Exploring an antibody interface with a DUF6894 protein

The target is a DUF6894 domain-containing protein from Sphingomonadales: MADTYPPRSYYFHVRNGQGLIRDEEGQMVSPDKSIRQIAIEGARSVMAADVLEGFLDLSGQIEVDDDRHATILTVRFDEAIVMK

The starting antibody Fv, numbered sequentially along each chain: VH: EVKLHQSGAELVNPGASVKISCKAPGYTFKNGFTEWVKQRPGHGLEWIGEILPESGYTNYNEKFKDKATFTADTSSNTAYMQLSSLTSDDSAVYYCAKDTAFYWGQGTTVTVSS VL: DIELTQSPSSMYASLGERVTITCKASQDIGDGLNWFQQKPGKSPKTLIYHASNLMDGVPSRFSGSGSGQDYSLIISSLEFEDMGIYYCLQHHSTTLTFGGGTKLELK

Backbone model:
């Protein structure tokens, strides 16, 4: 019998050279999903938008907080892509 | 139904160390905390701390920060708790539990000989 | 640390009786409270999560209510298999804490 427990809220904040952009709403994440992969995809999305504007700042990161507001994972922008 | 499988009972000498394992299904291991809990016979429950295997984040109850060390091996879907410098006060049943205690392991009895 | 005070510490009840066990938190913990049962010599079994949600496979005679600082576990009609010790657990803070337990015995 497959047993699951409920999704939990995580908050994916963006830190860059301009400061911290807080994720006030958060995101419900199912137990079968990787919060690291979600953060990687968020970092890539931010960088893609920046590239469209003509710049790329690899010094940024995603800071992931849990629903108790502890930072439990950080994903750097330069960890989210492969430079070739 | 038991979701978490813990290693077997331990009889150990004072001053030794012991390492308890807790194996979870792979699809739920990475994405949630593994909690560690101590229960002494006839006593209440004490939360030792937690690890998030996906990030390696650990959070220890202050009472246990010099007693317990958490690790995880994502390739085997197994979390570990090492207890060091064992004394008779460490004789207890130790549980792992998943994500704020939604699911519990079967327990591991540690007996420190006198 | 957030203290959880359970009441009563022990009680006797008859089959078919409605049983209420309470858990009072030292501060507002929202829905960050779980209830679990432990029978002698057995591992704990979670019954209620997030104050009021029933775990899969738990009989519907169990329910949870409350918010803020005051929470209750209710057994609508006691059955023989419900004997054991009931605990609350808060997960509102980063340091998890447990209630002292309520021992439920057959009258």
């Amino acid at each position: 019998m497959a047993d699951t427990y409920p999704p939990r809220s995580y908050y994916f904040h963006v830190r860059n050279g301009q400061g911290l952009i807080r994720d006030e709403e958060g995101q419900m994440v199912s137990p079968d999903k990787s919060i690291r992969q979600i953060a990687i995809e968020g970092a890539r999305s931010v960088m893609a938008a920046d590239v469209l504007e003509g710049f790329l700042d690899l010094s940024g990161q995603i800071e992931v907080d849990d629903d108790r507001h502890a930072t439990i994972l950080t994903v750097r922008f330069d960890e989210a892509i492969v430079m070739k | 139904e038991v979701k978490l499988h813990q290693s077997g009972a331990e009889l150990v000498n004072p001053g030794a160390s012991v390492k308890i394992s807790c194996k979870a299904p792979g699809y739920t291991f990475k994405n949630g905390f593994t909690e560690w809990v101590k229960q002494r016979p006839g006593h209440g429950l004490e939360w030792i701390g937690e690890i998030l295997p996906e990030s390696g984040y650990t959070n220890y109850n202050e009472k246990f920060k010099d007693k317990a060390t958490f690790t995880a091996d994502t390739s085997s879907n197994t979390a570990y708790m090492q207890l060091s410098s064992l004394t008779s006060d460490d004789s207890a049943v130790y549980y792992c539990a998943k994500d704020t205690a939604f699911y519990w392991g079967q327990g591991t009895t540690v007996t420190v000989s006198s | 640390d957030i203290e959880l005070t359970q009441s009563p510490s022990s009680m006797y009840a008859s089959l078919g009786e409605r049983v209420t066990i309470t858990c009072k938190a030292s501060q507002d913990i929202g829905d960050g409270l779980n209830w679990f049962q432990q029978k002698p010599g057995k591992s704990p079994k979670t019954l209620i999560y997030h104050a009021s949600n029933l775990m899969d496979g738990v009989p519907s005679r169990f329910s949870g209510s409350g918010s803020g600082q005051d929470y209750s576990l209710i057994i609508s009609s006691l059955e023989f298999e419900d004997m054991g010790i009931y605990y609350c657990l808060q997960h509102h803070s980063t340091t998890l804490t447990f209630g002292g337990g309520t021992k439920l015995e057959l009258k």

Every structure here, and every gain, loss or neutral effect, is a computational estimate rather than a measurement.

1. What does heavy E54G do in CDR-H2? It is expected to reduce affinity sharply. The glutamate hydrogen-bonds to target S34 and the backbone of I35 and R36, whereas glycine only grazes R36. Losing an acidic side chain suited to those backbone NH groups probably explains the drop, though added loop flexibility may contribute. The starting sequence remains the working design.

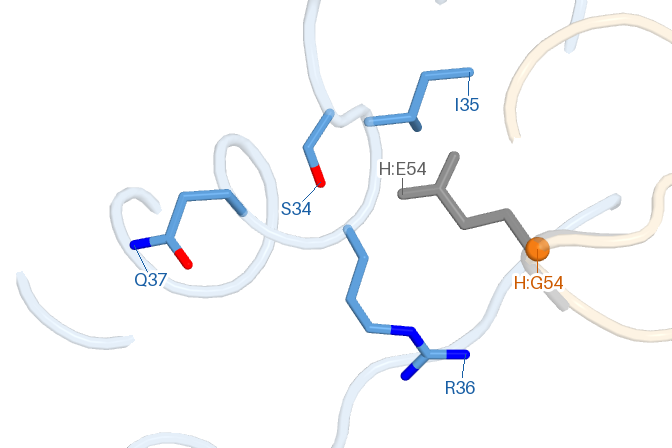
Heavy E54G near target S34, I35 and R36, with the old side chain in gray, the new one in orange and the target in blue. Each close-up shows one of several predicted models, with close polar atoms joined by dashes; a bond that most other predictions lack is treated as absent in the text.

2. How does light H92K fare in CDR-L3? The change is predicted to be neutral and is not kept. Histidine and lysine both merely brush target R68, perhaps too lightly for the added positive charge to matter.

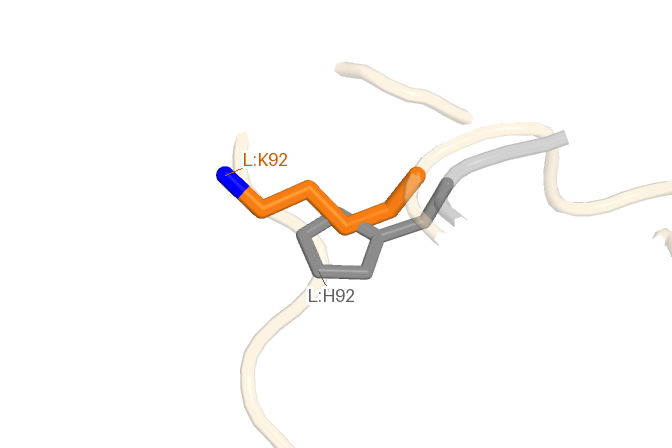
Light H92K, with no target residue close enough to be drawn.

3. What comes of lengthening a CDR-H1 amide with heavy N31Q? Predicted affinity hardly moves, so asparagine stays. It hydrogen-bonds to the backbone of target P31 and K33. Glutamine keeps the K33 bond, gives up the P31 bond, touches D32 and bonds to Y5 through its own backbone, while heavy T28 leaves Y5. The gains and losses seem to cancel.

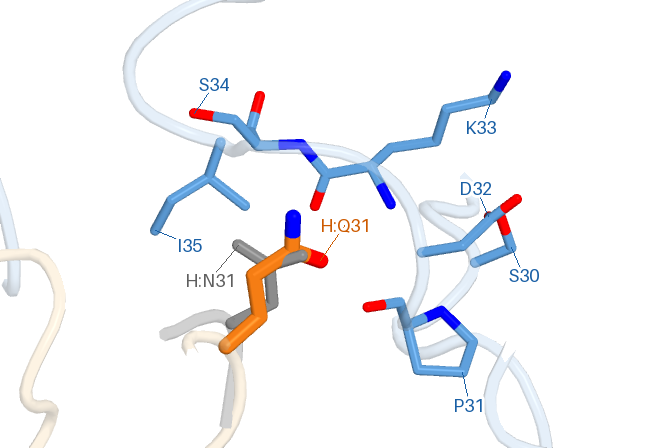
Heavy N31Q beside target P31, D32 and K33.

4. What happens when heavy E54S, Y57W and D99Y come together? The set is strongly disfavored by the calculation and is dropped. No reliable pose emerges, so only the old contacts are known: heavy E54 bonds to the target's S34–R36 stretch, heavy Y57 rests on I72, and heavy D99 in CDR-H3 bonds to Y5 and forms a salt bridge with R8. Removing both acids is a plausible cause, but no single change can be blamed.

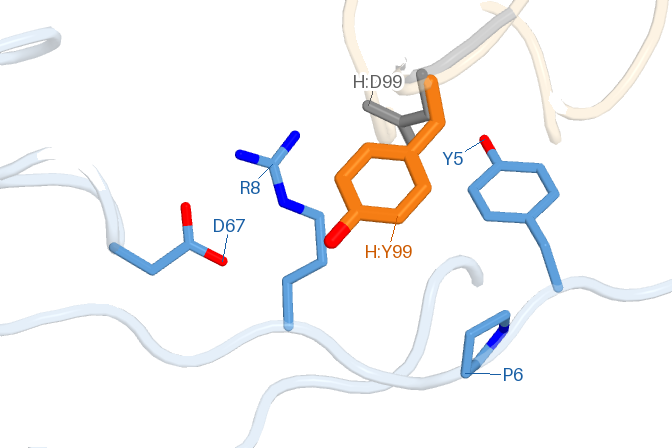
Heavy D99Y, laid onto the earlier design's pose, with target Y5, P6 and R8.

5. How does heavy G32V affect CDR-H1? It is expected to enhance affinity and joins the working design. Glycine scarcely reaches target Y5, while valine sits against it, probably giving the ring a useful nonpolar surface. Elsewhere, heavy Y27 meets target D32, heavy T28 leaves Y5, and heavy E54 trades its S34 packing and I35 bond for a salt bridge with R36.

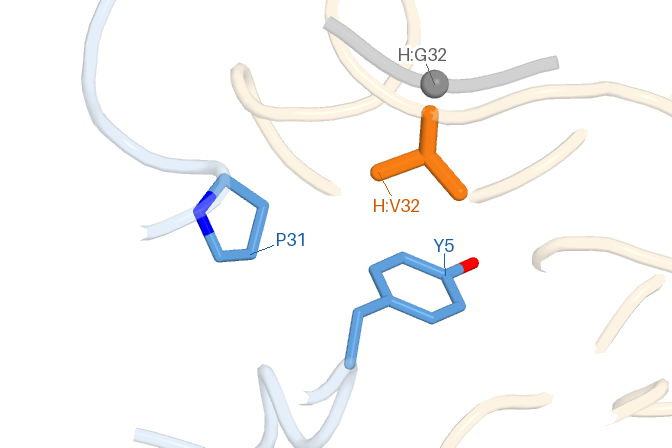
Heavy G32V next to target Y5 and P31.

6. And light D56L, which replaces an acid with a hydrophobic residue in CDR-L2? The computed effect is negligible, and the change is left out. Neither side chain makes lasting contact with the target, so the chemistry here appears to matter little.

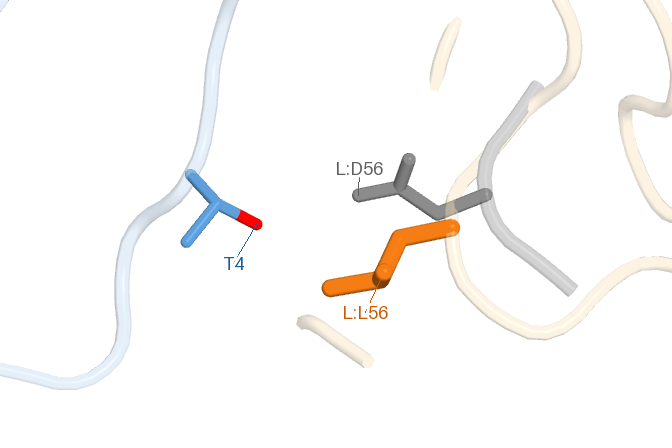
Light D56L with target T4.

7. What follows from combining heavy V32T, heavy F33Y and light S93Q? Together they are computed to be unfavorable and are discarded. Heavy T32 still touches target Y5, heavy Y33 keeps the contact with R8 and adds a hydrogen bond to D66, and light position 93 still only skims R68. Heavy Y57 also reaches target A70, and light H50 reaches P6. These contacts do not explain the decline, although threonine's hydroxyl may suit Y5 less than valine's methyl.

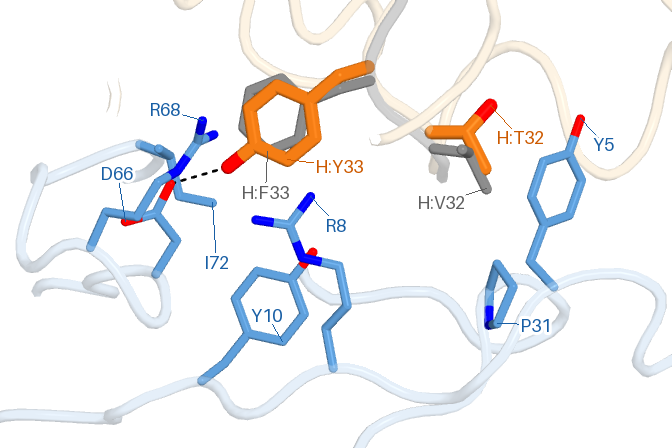
Heavy V32T and F33Y among target Y5, R8 and D66.

8. What is the effect of heavy Y57S in CDR-H2? It is predicted to be severely deleterious, so tyrosine stays. The ring lies across T71 and I72 on a target strand, and with serine the complex has no dependable pose. A small polar side chain presumably cannot replace that broad covering surface.

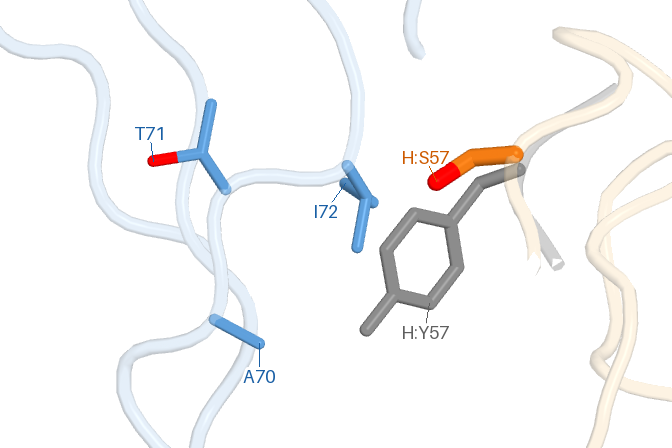
Heavy Y57S by target A70, T71 and I72.

9. What does heavy F33Y do alone? The calculation neither favors nor disfavors it, and phenylalanine is retained. Either ring leans on target R8. Tyrosine again bonds to D66, and heavy T28 returns to Y5, but the new bond may only repay the cost of shedding water. The decline in round 7 therefore probably involves heavy V32T, light S93Q or the combination.

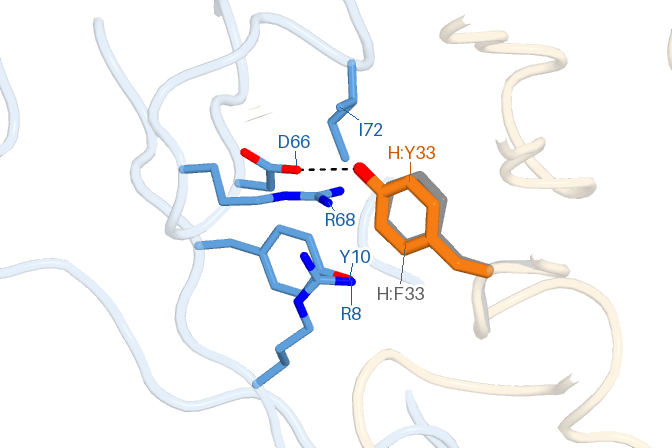
Heavy F33Y near target R8, Y10 and D66.

10. How does one more carbon, through heavy V32I, play out? Affinity is expected to stay about level, and valine remains. Isoleucine keeps target Y5 and extends to P31, while heavy E54 loses its salt bridge with R36. Either branched hydrophobic residue seems to serve.

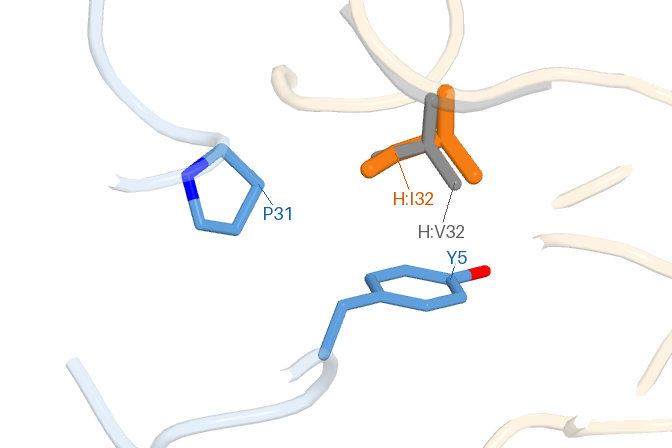
Heavy V32I with target Y5 and P31.

11. What about heavy S55N in CDR-H2? This too is predicted to be neutral and is not adopted. Like serine, asparagine hydrogen-bonds to the backbone of target I72 and touches L73, apparently doing the same job. Heavy L52 slips off I72 and the salt bridge from heavy E54 to R36 disappears, at no evident net cost.

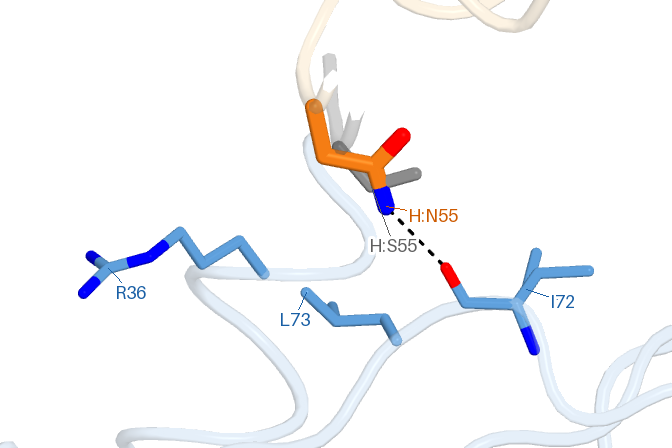
Heavy S55N beside target R36, I72 and L73.

12. Where do heavy Y27I, S55L and Y57W lead as a group? They are predicted to be beneficial, and all three enter the working design. Heavy L55 gives up serine's backbone bond but nestles against target R36, I72 and L73. Heavy W57 covers A70 and I72 and hydrogen-bonds to the backbone of T71. In CDR-H1, heavy I27 loses tyrosine's contact with target D32, while heavy F29 settles against Y5, P31 and D32. Some other contacts go, including heavy N31's bond to P31. Better coverage of the hydrophobic strand is a reasonable explanation, but the credit cannot be divided.

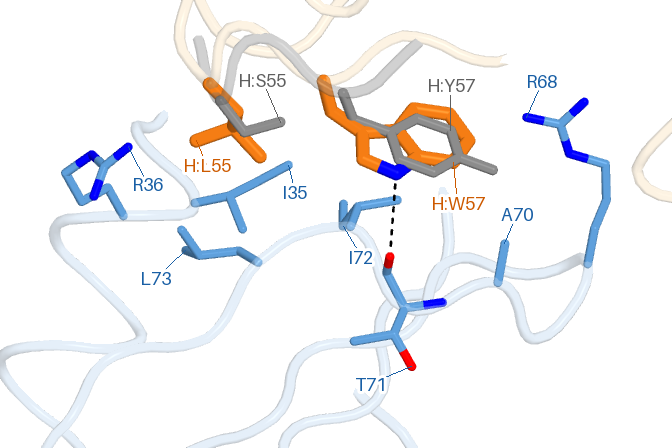
Heavy S55L and Y57W along target R36 and A70 to L73.

13. What does heavy L52F bring to CDR-H2? The calculation favors it, and it is carried forward. Leucine only brushes target I35 and I72, and phenylalanine is similarly loose against Y10 and I35, so direct contacts do not account for the gain. The effect may be indirect, since heavy T28 replaces heavy F29 against target Y5, P31 and D32.

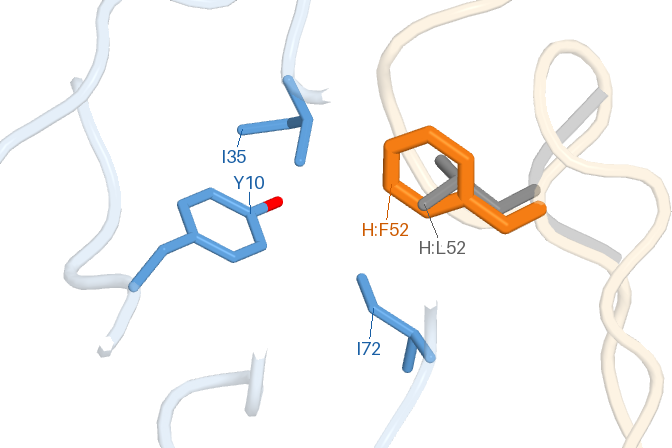
Heavy L52F near target Y10, I35 and I72.

14. How is heavy F29L received in CDR-H1? It is expected to reduce affinity, so phenylalanine stays. The ring now barely reaches target D3, whereas leucine meets Y5 and heavy K30 engages P31, D32 and K33. However, heavy T28 loses Y5, P31 and D32. Phenylalanine may support a loop arrangement worth more than the new contacts.

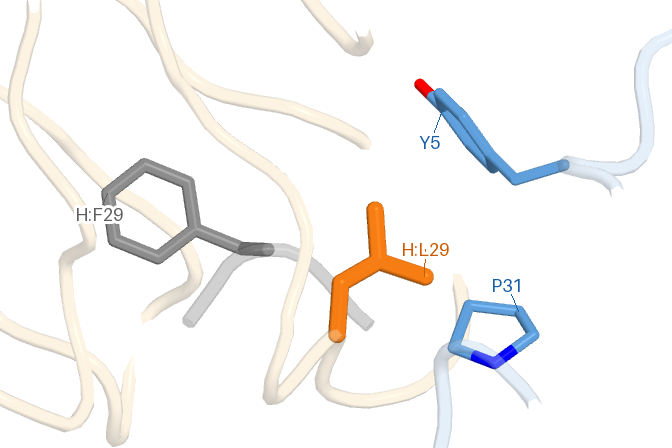
Heavy F29L with target Y5 and P31.

15. What results from heavy W57Q, D99Q and F102W together? The trio is computed to be highly unfavorable and is not kept. The pose shifts, and heavy Q57 only skims target T71 and I72, which tryptophan engaged closely. In CDR-H3, heavy Q99 touches R68 and bonds to Y5 through its backbone but lacks the R8 salt bridge, while heavy W102 loses phenylalanine's contact with P6. Any of these losses could contribute.

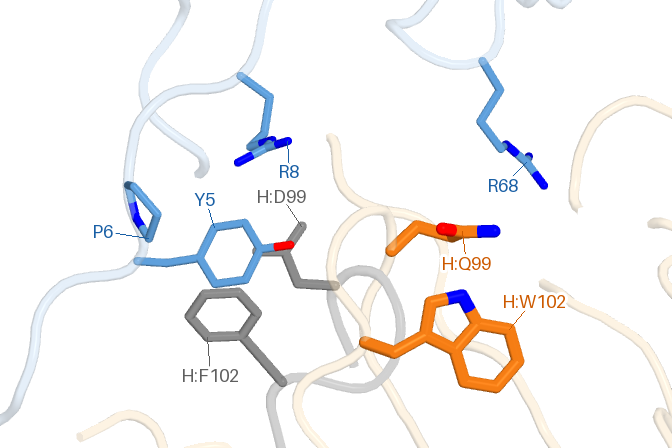
Heavy D99Q and F102W near target Y5, P6, R8 and R68.

The best design overall comes from round 13. It carries heavy Y27I, G32V, L52F, S55L and Y57W, has a confidently modelled interface, and is predicted to bind far better than the start.

Its sequence: VH: EVKLHQSGAELVNPGASVKISCKAPGITFKNVFTEWVKQRPGHGLEWIGEIFPELGWTNYNEKFKDKATFTADTSSNTAYMQLSSLTSDDSAVYYCAKDTAFYWGQGTTVTVSS VL: DIELTQSPSSMYASLGERVTITCKASQDIGDGLNWFQQKPGKSPKTLIYHASNLMDGVPSRFSGSGSGQDYSLIISSLEFEDMGIYYCLQHHSTTLTFGGGTKLELK

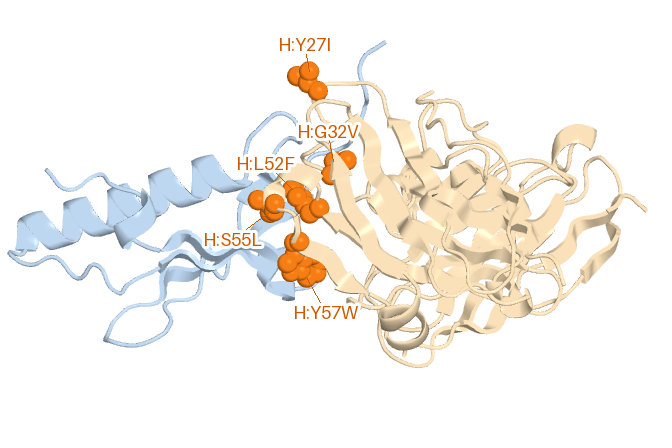
The whole final complex, with the target in pale blue, the binder in pale orange and the side chains that differ from the start as orange spheres.

For this target, the predictions favor a heavy-chain surface that encloses Y5 and covers the A70–L73 strand. Around target Y5, that means valine or isoleucine at heavy 32, alongside heavy T28, K98 and Y103, with heavy F102 on P6. Along the strand, they favor a large aromatic at heavy 57 and phenylalanine nearby at heavy 52. Leucine at heavy 55 fits too, though it was tested only in a group.

Polar contacts complete the modelled interface. Acidic heavy D99 and E50 pair with target R8 and R68, a ring at heavy 33 rests against R8, and an amide at heavy 31 bonds to the backbone of the P31–K33 loop. Heavy E54 is worth keeping given round 1, although it is not among the final steady contacts.

The predictions argue against glycine at heavy 54, serine at heavy 57 and leucine at heavy 29. Replacing heavy D99 looks risky, though it was only tried with other changes, and the single changes at light 56 and 92 offer no computed gain.